Q: How does a nanobody grip a surface where oily aromatic rings sit among charged and polar side chains?

A: It has to cover the rings without burying a charge that lacks a partner. The target here is a nuclear transport factor 2 family protein from Gammaproteobacteria. All structures and outcomes described are computational predictions, and none is a measurement of affinity.

Q: These are the sequences, each numbered sequentially along its chain.

Target: MQEKIPQQLALLYAKYVDDKEFDKMGAIMVDDVKMGSHGFGSNTLEEFKEQLKFLDTFSATMHLIGNQLGEWDGDNYSGETYCVASHIYEKDGVPHKMEMGIRYTDSISAVGDTYKYTERYLNVVWEQDLPLTMG

Starting nanobody: EVQLVESGGGLVQAGGSLRLSCAASGSTVSDNWVGWYRQAPGKQRVVVASIFKNDKPIYSNSVKGRFTISRDNAKNTVYLQMNSLKPEDTAVYYCWLMEGMTLQYWGQGTQVTVSS

The two are predicted to dock like this:
Amino acid sequence: MQEKIPQQLALLYAKYVDDKEFDKMGAIMVDDVKMGSHGFGSNTLEEFKEQLKFLDTFSATMHLIGNQLGEWDGDNYSGETYCVASHIYEKDGVPHKMEMGIRYTDSISAVGDTYKYTERYLNVVWEQDLPLTMG
Amino acid sequence: EVQLVESGGGLVQAGGSLRLSCAASGSTVSDNWVGWYRQAPGKQRVVVASIFKNDKPIYSNSVKGRFTISRDNAKNTVYLQMNSLKPEDTAVYYCWLMEGMTLQYWGQGTQVTVSS
């Protein structure tokens, strides 16, 4: 049961981001969650949801969740989750894909009857922006 | 090389106004994602406002209705008009530009201090 929690939260995160269901993030994140990346971040869930509005620039996104390794210490989890995140937009009428290879550093804790992210840090391994042929 | 130079910060009373400017060189504000971030002491740098080409500007909820992002393409400059300023708007404000959706550039920052 507990051992499946990190995977379930990562999959829900990806679904909520890709479906632009940002109001659902409170189900998987604490109110004072620290979301970070190189150069910027957010100090609360509310700030993070506001930052996610910038995804409205993209016509579609897909966060593909992959490798995941971590450890529990009581009700506290620390681990990594691999992700390839694709973002589709138009550049001068030409479809483009901006793609990020990501290693998330995840912290999860018990909150009442459930588990939620307390911290997630986005570590970029690569970025690529290329024309996309839509088929 | 891309350079972003902010100006217009300073000390202002609550309820007052300031206009920040960001002069860009080495890249164009009309062709790229541009915006403003701010950083209060001890906190992470967070988004305030952005604009991508001719799209509708996006604002954080804390500034919506009070702040307006704009740009002058002929001067290659991005602006942030800040009205009805509050003490919680006190921060270092950074101009931001993203080239090709992958290359980020930041200005040196300009201090805005709003006193009660």

What does P57A/I58V, in the binder's CDR2, do to the starting design?

A: It is predicted to be beneficial and becomes the running best. Binder position 57 has no stable contact as proline or alanine. I58 lies against target K53 and F54, while the smaller valine meets target D56. The binder repositions: its F52 gains target F58 and M98, and some framework contacts go. A shorter side chain or freer backbone may let CDR2 settle, but the two effects cannot be separated.

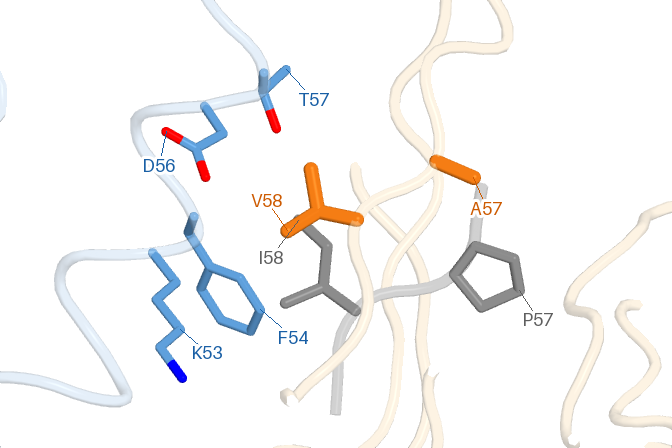
I58V and P57A near target K53, F54, D56 and T57, with old side chains gray, new ones orange and target residues blue. Throughout, dashed lines are the polar contacts of just the one model drawn; the discussion ignores those that don't recur across predictions.

Q: With both carried forward, what about F52K/N54Y, also in CDR2?

A: The pair is predicted to be deleterious. Binder F52 rests against target T57, F58, Y89 and M98, whereas lysine keeps only T57. Binder N54 touches target Y89 and K91 and hydrogen bonds to the E90 backbone, while tyrosine finds no lasting partner. The binder shifts, plausibly because both holds on this patch are gone.

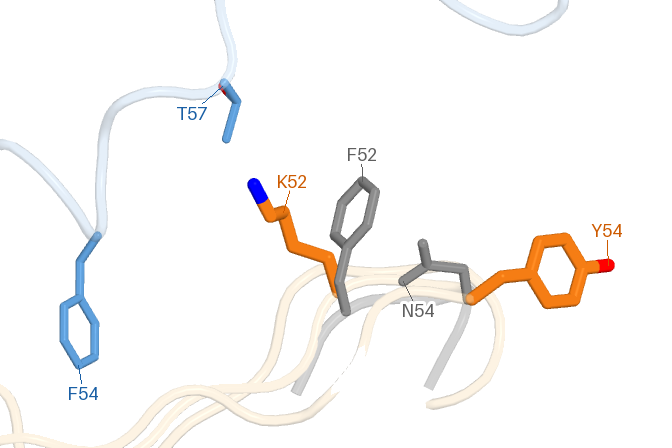
F52K and N54Y near target F54 and T57, with the old binder superimposed on the new pose.

Q: How does S50R/W96M, in CDR2 and CDR3, fare?

A: It is predicted to be strongly deleterious. Arginine touches target F54, as serine does, and binder position 96 has no steady contact either way. Binder V58 trades target D56 for K53, which hardly explains so large a drop. A bulky charge beside F54 may fit badly, or the tryptophan may support the binder's own structure.

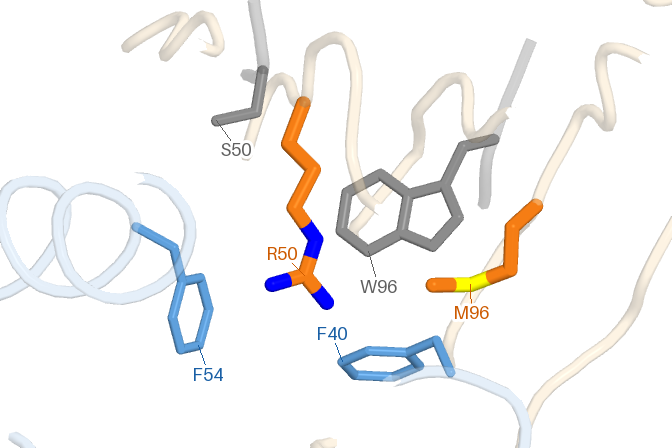
S50R and W96M with target F40 and F54.

Q: And F52K with G100R in CDR3?

A: This too is predicted to be strongly deleterious. In the running best, binder G100 only grazes target M98 and E127, while F52 sits among largely nonpolar neighbors. The variant cannot be placed reliably, so its contacts are unknown. Exchanging that ring for a charge is a plausible cost, though arginine may contribute.

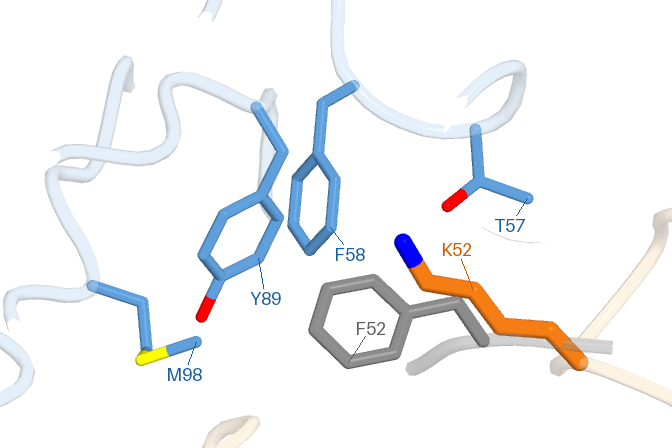
F52K with target T57, F58, Y89 and M98.

Q: What if those positions take uncharged residues, F52I/G100Y?

A: The design is again predicted to be strongly deleterious, with no dependable binding arrangement. Charge alone therefore cannot explain both results. Isoleucine is hydrophobic but lacks the flat face that phenylalanine offers target F58 and Y89, and tyrosine may be too large for the glycine's place.

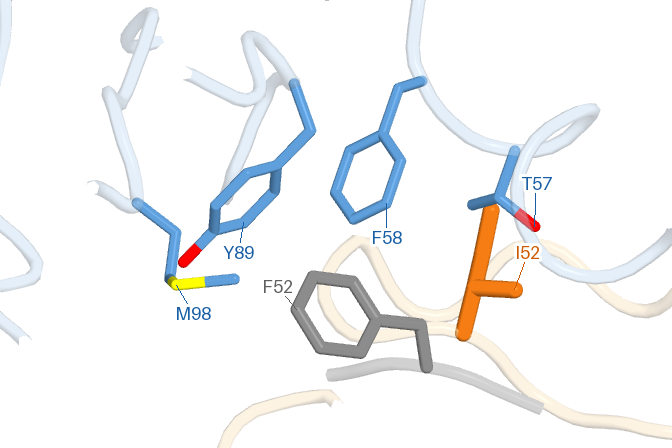
F52I with target T57, F58, Y89 and M98.

Q: What comes of S50N/Q104M, in CDR2 and CDR3?

A: These mutations are predicted to be deleterious. Asparagine still meets target F54, and methionine, like the glutamine it replaces, lies against target F40. The partners are unchanged, so the contacts leave the decline unexplained.

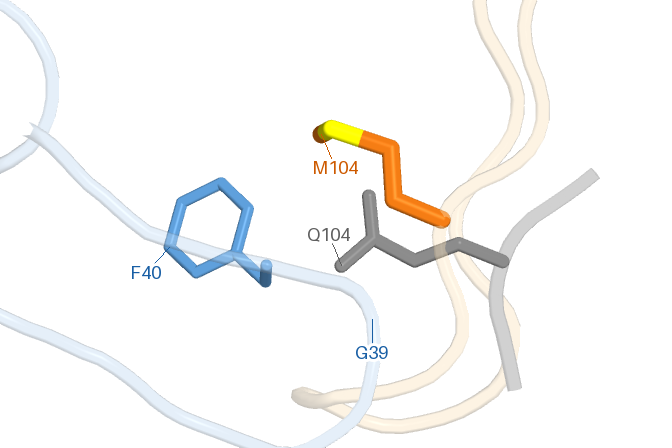
Q104M with target G39 and F40.

Q: How about M101W/Q104P, both in CDR3?

A: The change is predicted to be neutral, and the running best stays. Binder M101 touches target H87, M98 and M100. Tryptophan instead touches F58, M98 and E127, keeping the backbone hydrogen bond to E127. Proline retains target F40, while binder F52 loses target M98. One set of hydrophobic contacts seems to be traded for a comparable one.

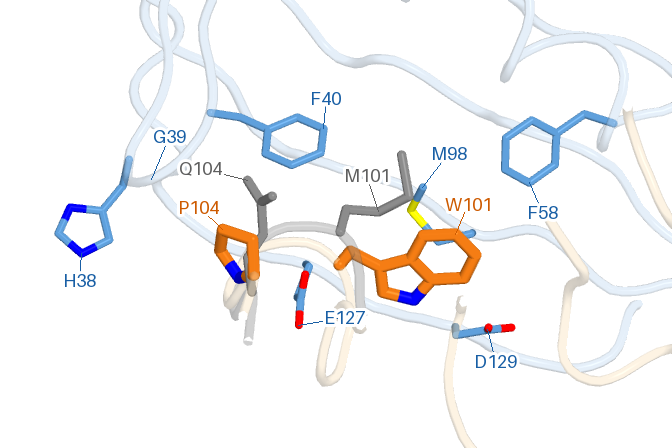
M101W and Q104P with target H38, F40, F58, M98 and E127.

Q: What happens with W33M in CDR1 and N54D in CDR2?

A: Together they are predicted to be strongly deleterious. Binder W33 spans target F54, T57 and F58, and methionine gives up T57. Aspartate loses the asparagine's hydrogen bond to the target E90 backbone and only brushes that region. Binder V47 and S50 also leave target F54. Losing the broad ring could hurt, as could losing the amide, since aspartate's side chain cannot donate a hydrogen bond.

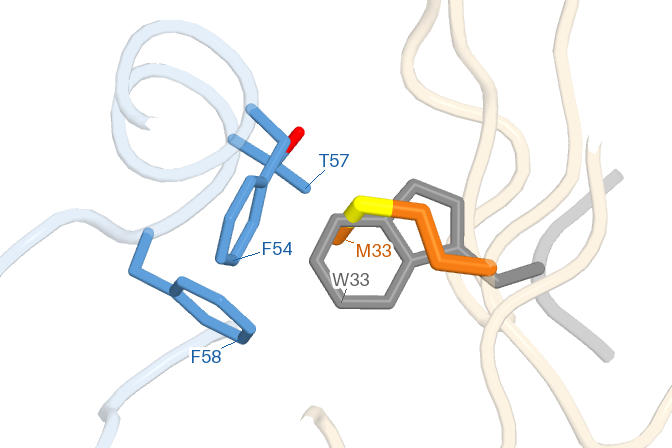
W33M with target F54, T57 and F58.

Q: And F52M/N54Y?

A: That combination is predicted to be strongly deleterious. Methionine scarcely reaches target T57 and loses the ring's other partners, and tyrosine again has no stable contact. As the binder moves, its W33 leaves target F58 and its V47 and S50 leave target F54. Some framework contacts return, apparently without compensating.

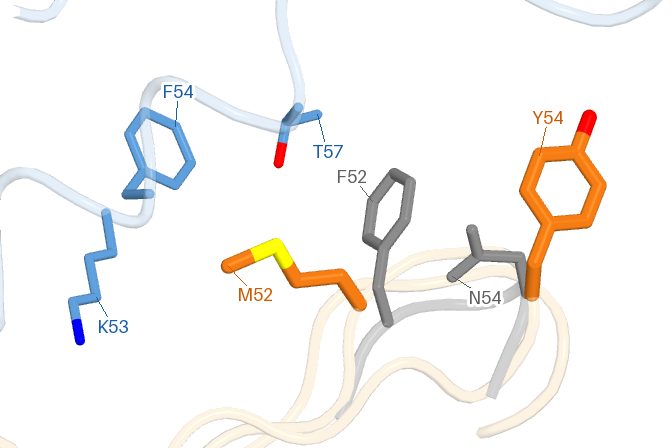
F52M and N54Y near target K53, F54 and T57, with the old binder overlaid on the new pose.

Q: What does S50G/G100N do?

A: It is predicted to be deleterious. Glycine only skims target F54, where serine sits against it, and asparagine makes a marginal contact with target E127. Binder W33 loses target T57, F52 loses M98, and binder K53 loses its backbone hydrogen bond to target K91. A few contacts form elsewhere, but removing the serine side chain may loosen the fit.

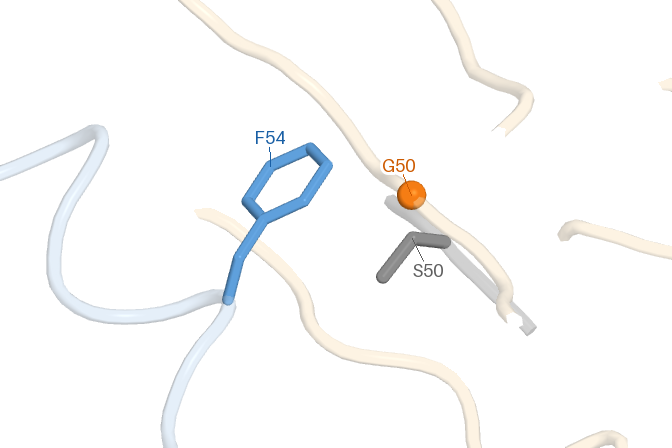
S50G with target F54.

Q: What about G100S/L103N in CDR3?

A: This pair is predicted to be beneficial and joins P57A/I58V in the running best. Serine just brushes target E127, and binder position 103 has no steady contact before or after. The changes lie nearby: binder M101 gains target F40 and V124, while it and F52 release target M98. Framework Q44 also gains a hydrogen bond to target N43. The mutations may reshape the loop, though neither can be credited alone.

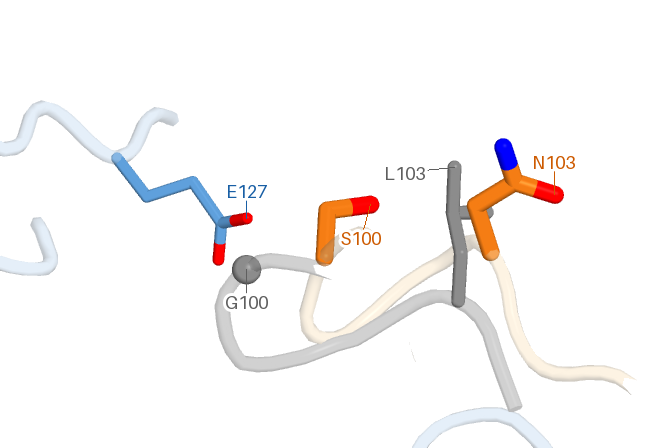
G100S and L103N with target E127.

Q: On that background, how does S100D/T102Y fare?

A: It is predicted to be strongly deleterious. Aspartate puts a negative charge close to target E127, where serine is uncharged. Binder T102 touches target H38 and V124, but tyrosine keeps only H38. Binder M101 slips from target F40 and V124 back to M98. Repulsion and added bulk could each disturb the loop.

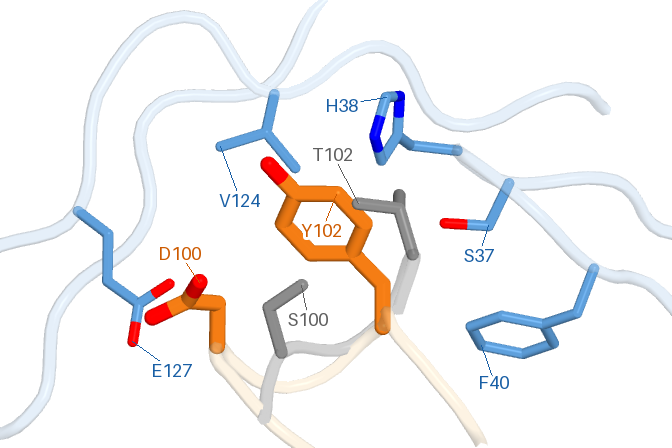
T102Y and S100D with target H38, F40, V124 and E127, the old binder superimposed on the new pose.

Q: And Y59K in CDR2 with T102P in CDR3?

A: These are predicted to be deleterious. Binder position 59 has no lasting contact with either side chain. Proline loses target V124 and only grazes H38 and E127, and binder Q104 loses its hydrogen bond to the target H38 backbone. Both replacements of T102 forfeit V124, suggesting that threonine's compact, branched shape suits this spot.

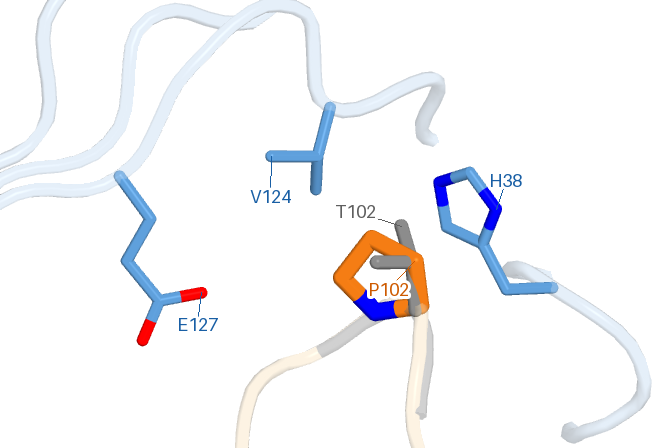
T102P with target H38, V124 and E127.

Q: What follows from S50F/K56W in CDR2?

A: The design is predicted to be strongly deleterious. In the running best, binder S50 rests on target F54 and binder K56 on target T57. The variant has no trustworthy placement, so crowding by the two large rings is only an inference.

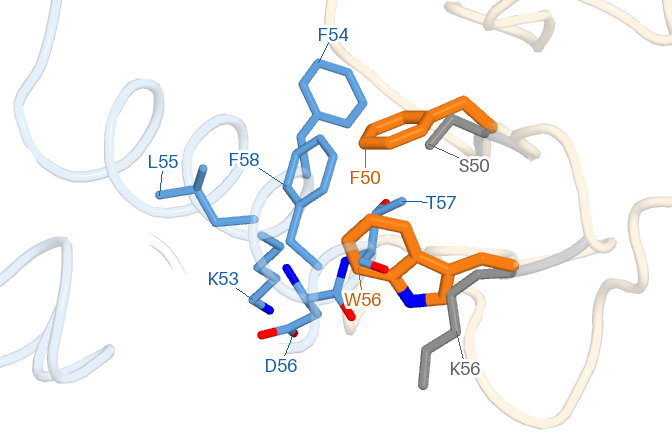
K56W and S50F near target F54, D56, T57 and F58, with the variant overlaid on the earlier design's pose.

Q: How about K56N/V58E in the same loop?

A: They are predicted to be deleterious. Asparagine keeps the lysine's contact with target T57 and adds a hydrogen bond to its backbone. Binder V58 now touches target F54, D56 and T57, whereas glutamate loses T57 and brings a negative charge near D56. That repulsion, perhaps with the loss of lysine's positive charge, may outweigh the new bond.

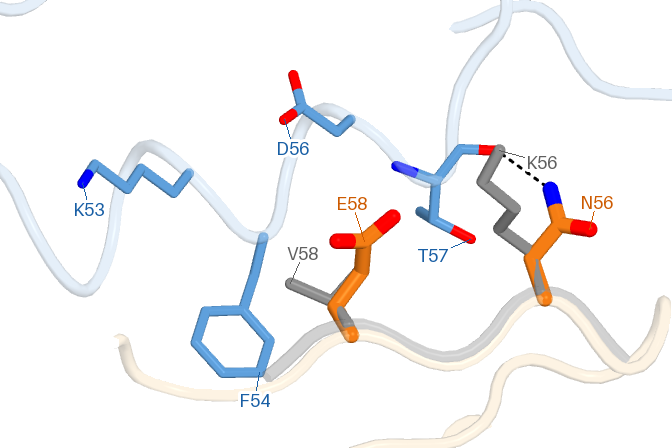
V58E and K56N with target K53, F54, D56 and T57.

Q: What does S30A/N54L, in CDR1 and CDR2, give?

A: It is predicted to be strongly deleterious, and the complex cannot be modelled with confidence. Binder S30 only grazes target K91, while N54 lies against target Y89 and K91. Leucine is near asparagine in size but nonpolar, so it may suit this polar edge poorly. The alanine's share is unknown.

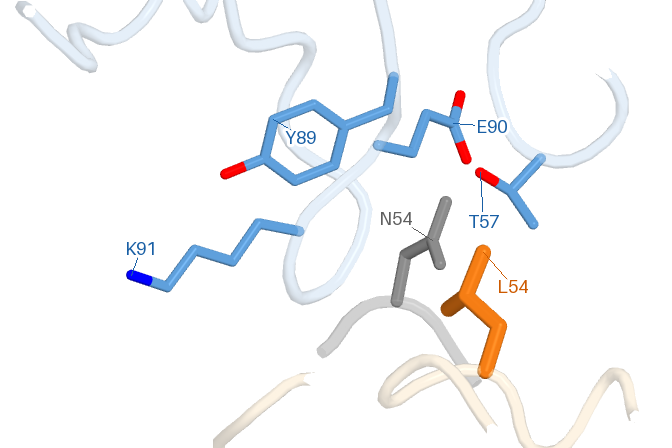
N54L with target T57, Y89, E90 and K91.

Q: And F52M/W96F?

A: The pair is predicted to be strongly deleterious. Methionine keeps target T57 but loses F58 and Y89, and binder W33 also comes off T57 and F58. Binder position 96 makes no stable contact with either ring. F52 may help seat W33, although an internal effect of W96F is possible.

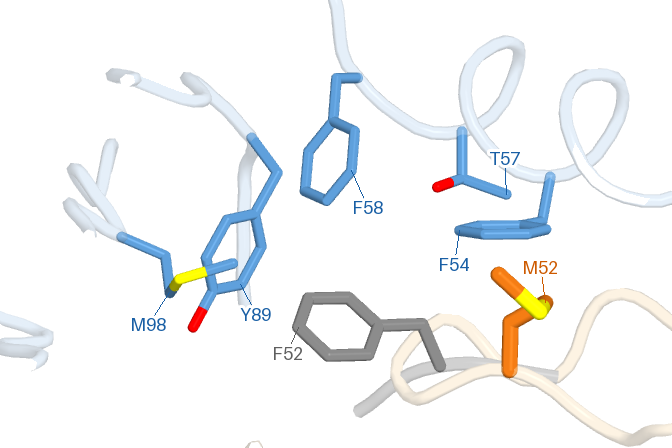
F52M with target F54, T57, F58, Y89 and M98.

Q: Which design is best overall?

A: The one carrying P57A/I58V/G100S/L103N. It is predicted to be strongly beneficial relative to the start, and its modelled interface is moderately confident.

Final nanobody: EVQLVESGGGLVQAGGSLRLSCAASGSTVSDNWVGWYRQAPGKQRVVVASIFKNDKAVYSNSVKGRFTISRDNAKNTVYLQMNSLKPEDTAVYYCWLMESMTNQYWGQGTQVTVSS

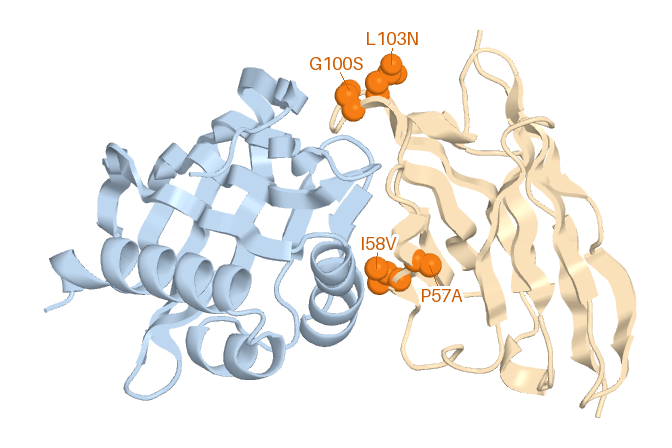
The whole final complex, with the target pale blue, the binder pale orange and side chains that differ from the start as orange spheres.

Q: What does this target want from a binder?

A: The predictions favor aromatic rings at binder W33 and F52, covering target T57, F58 and Y89, with small S50 and compact V58 against target F54. Beside target Y89 and K91 they favor the neutral amide of N54. Binder K53 supplies a salt bridge to target D129 and framework N61 hydrogen bonds to target E50 and K53, though neither is varied.

In CDR3 they favor a small, uncharged residue at 100, a hydrophobic one at 101 and threonine at 102, reaching target H38, F40, V124 and E127. Positions with little direct contact may also help by shaping the loops.

They disfavor acids near target D56 or E127, bulk at binder 50, 100 or 102, and nonaromatic replacements for W33 or F52. Since every mutation comes paired with another, these preferences remain inferences.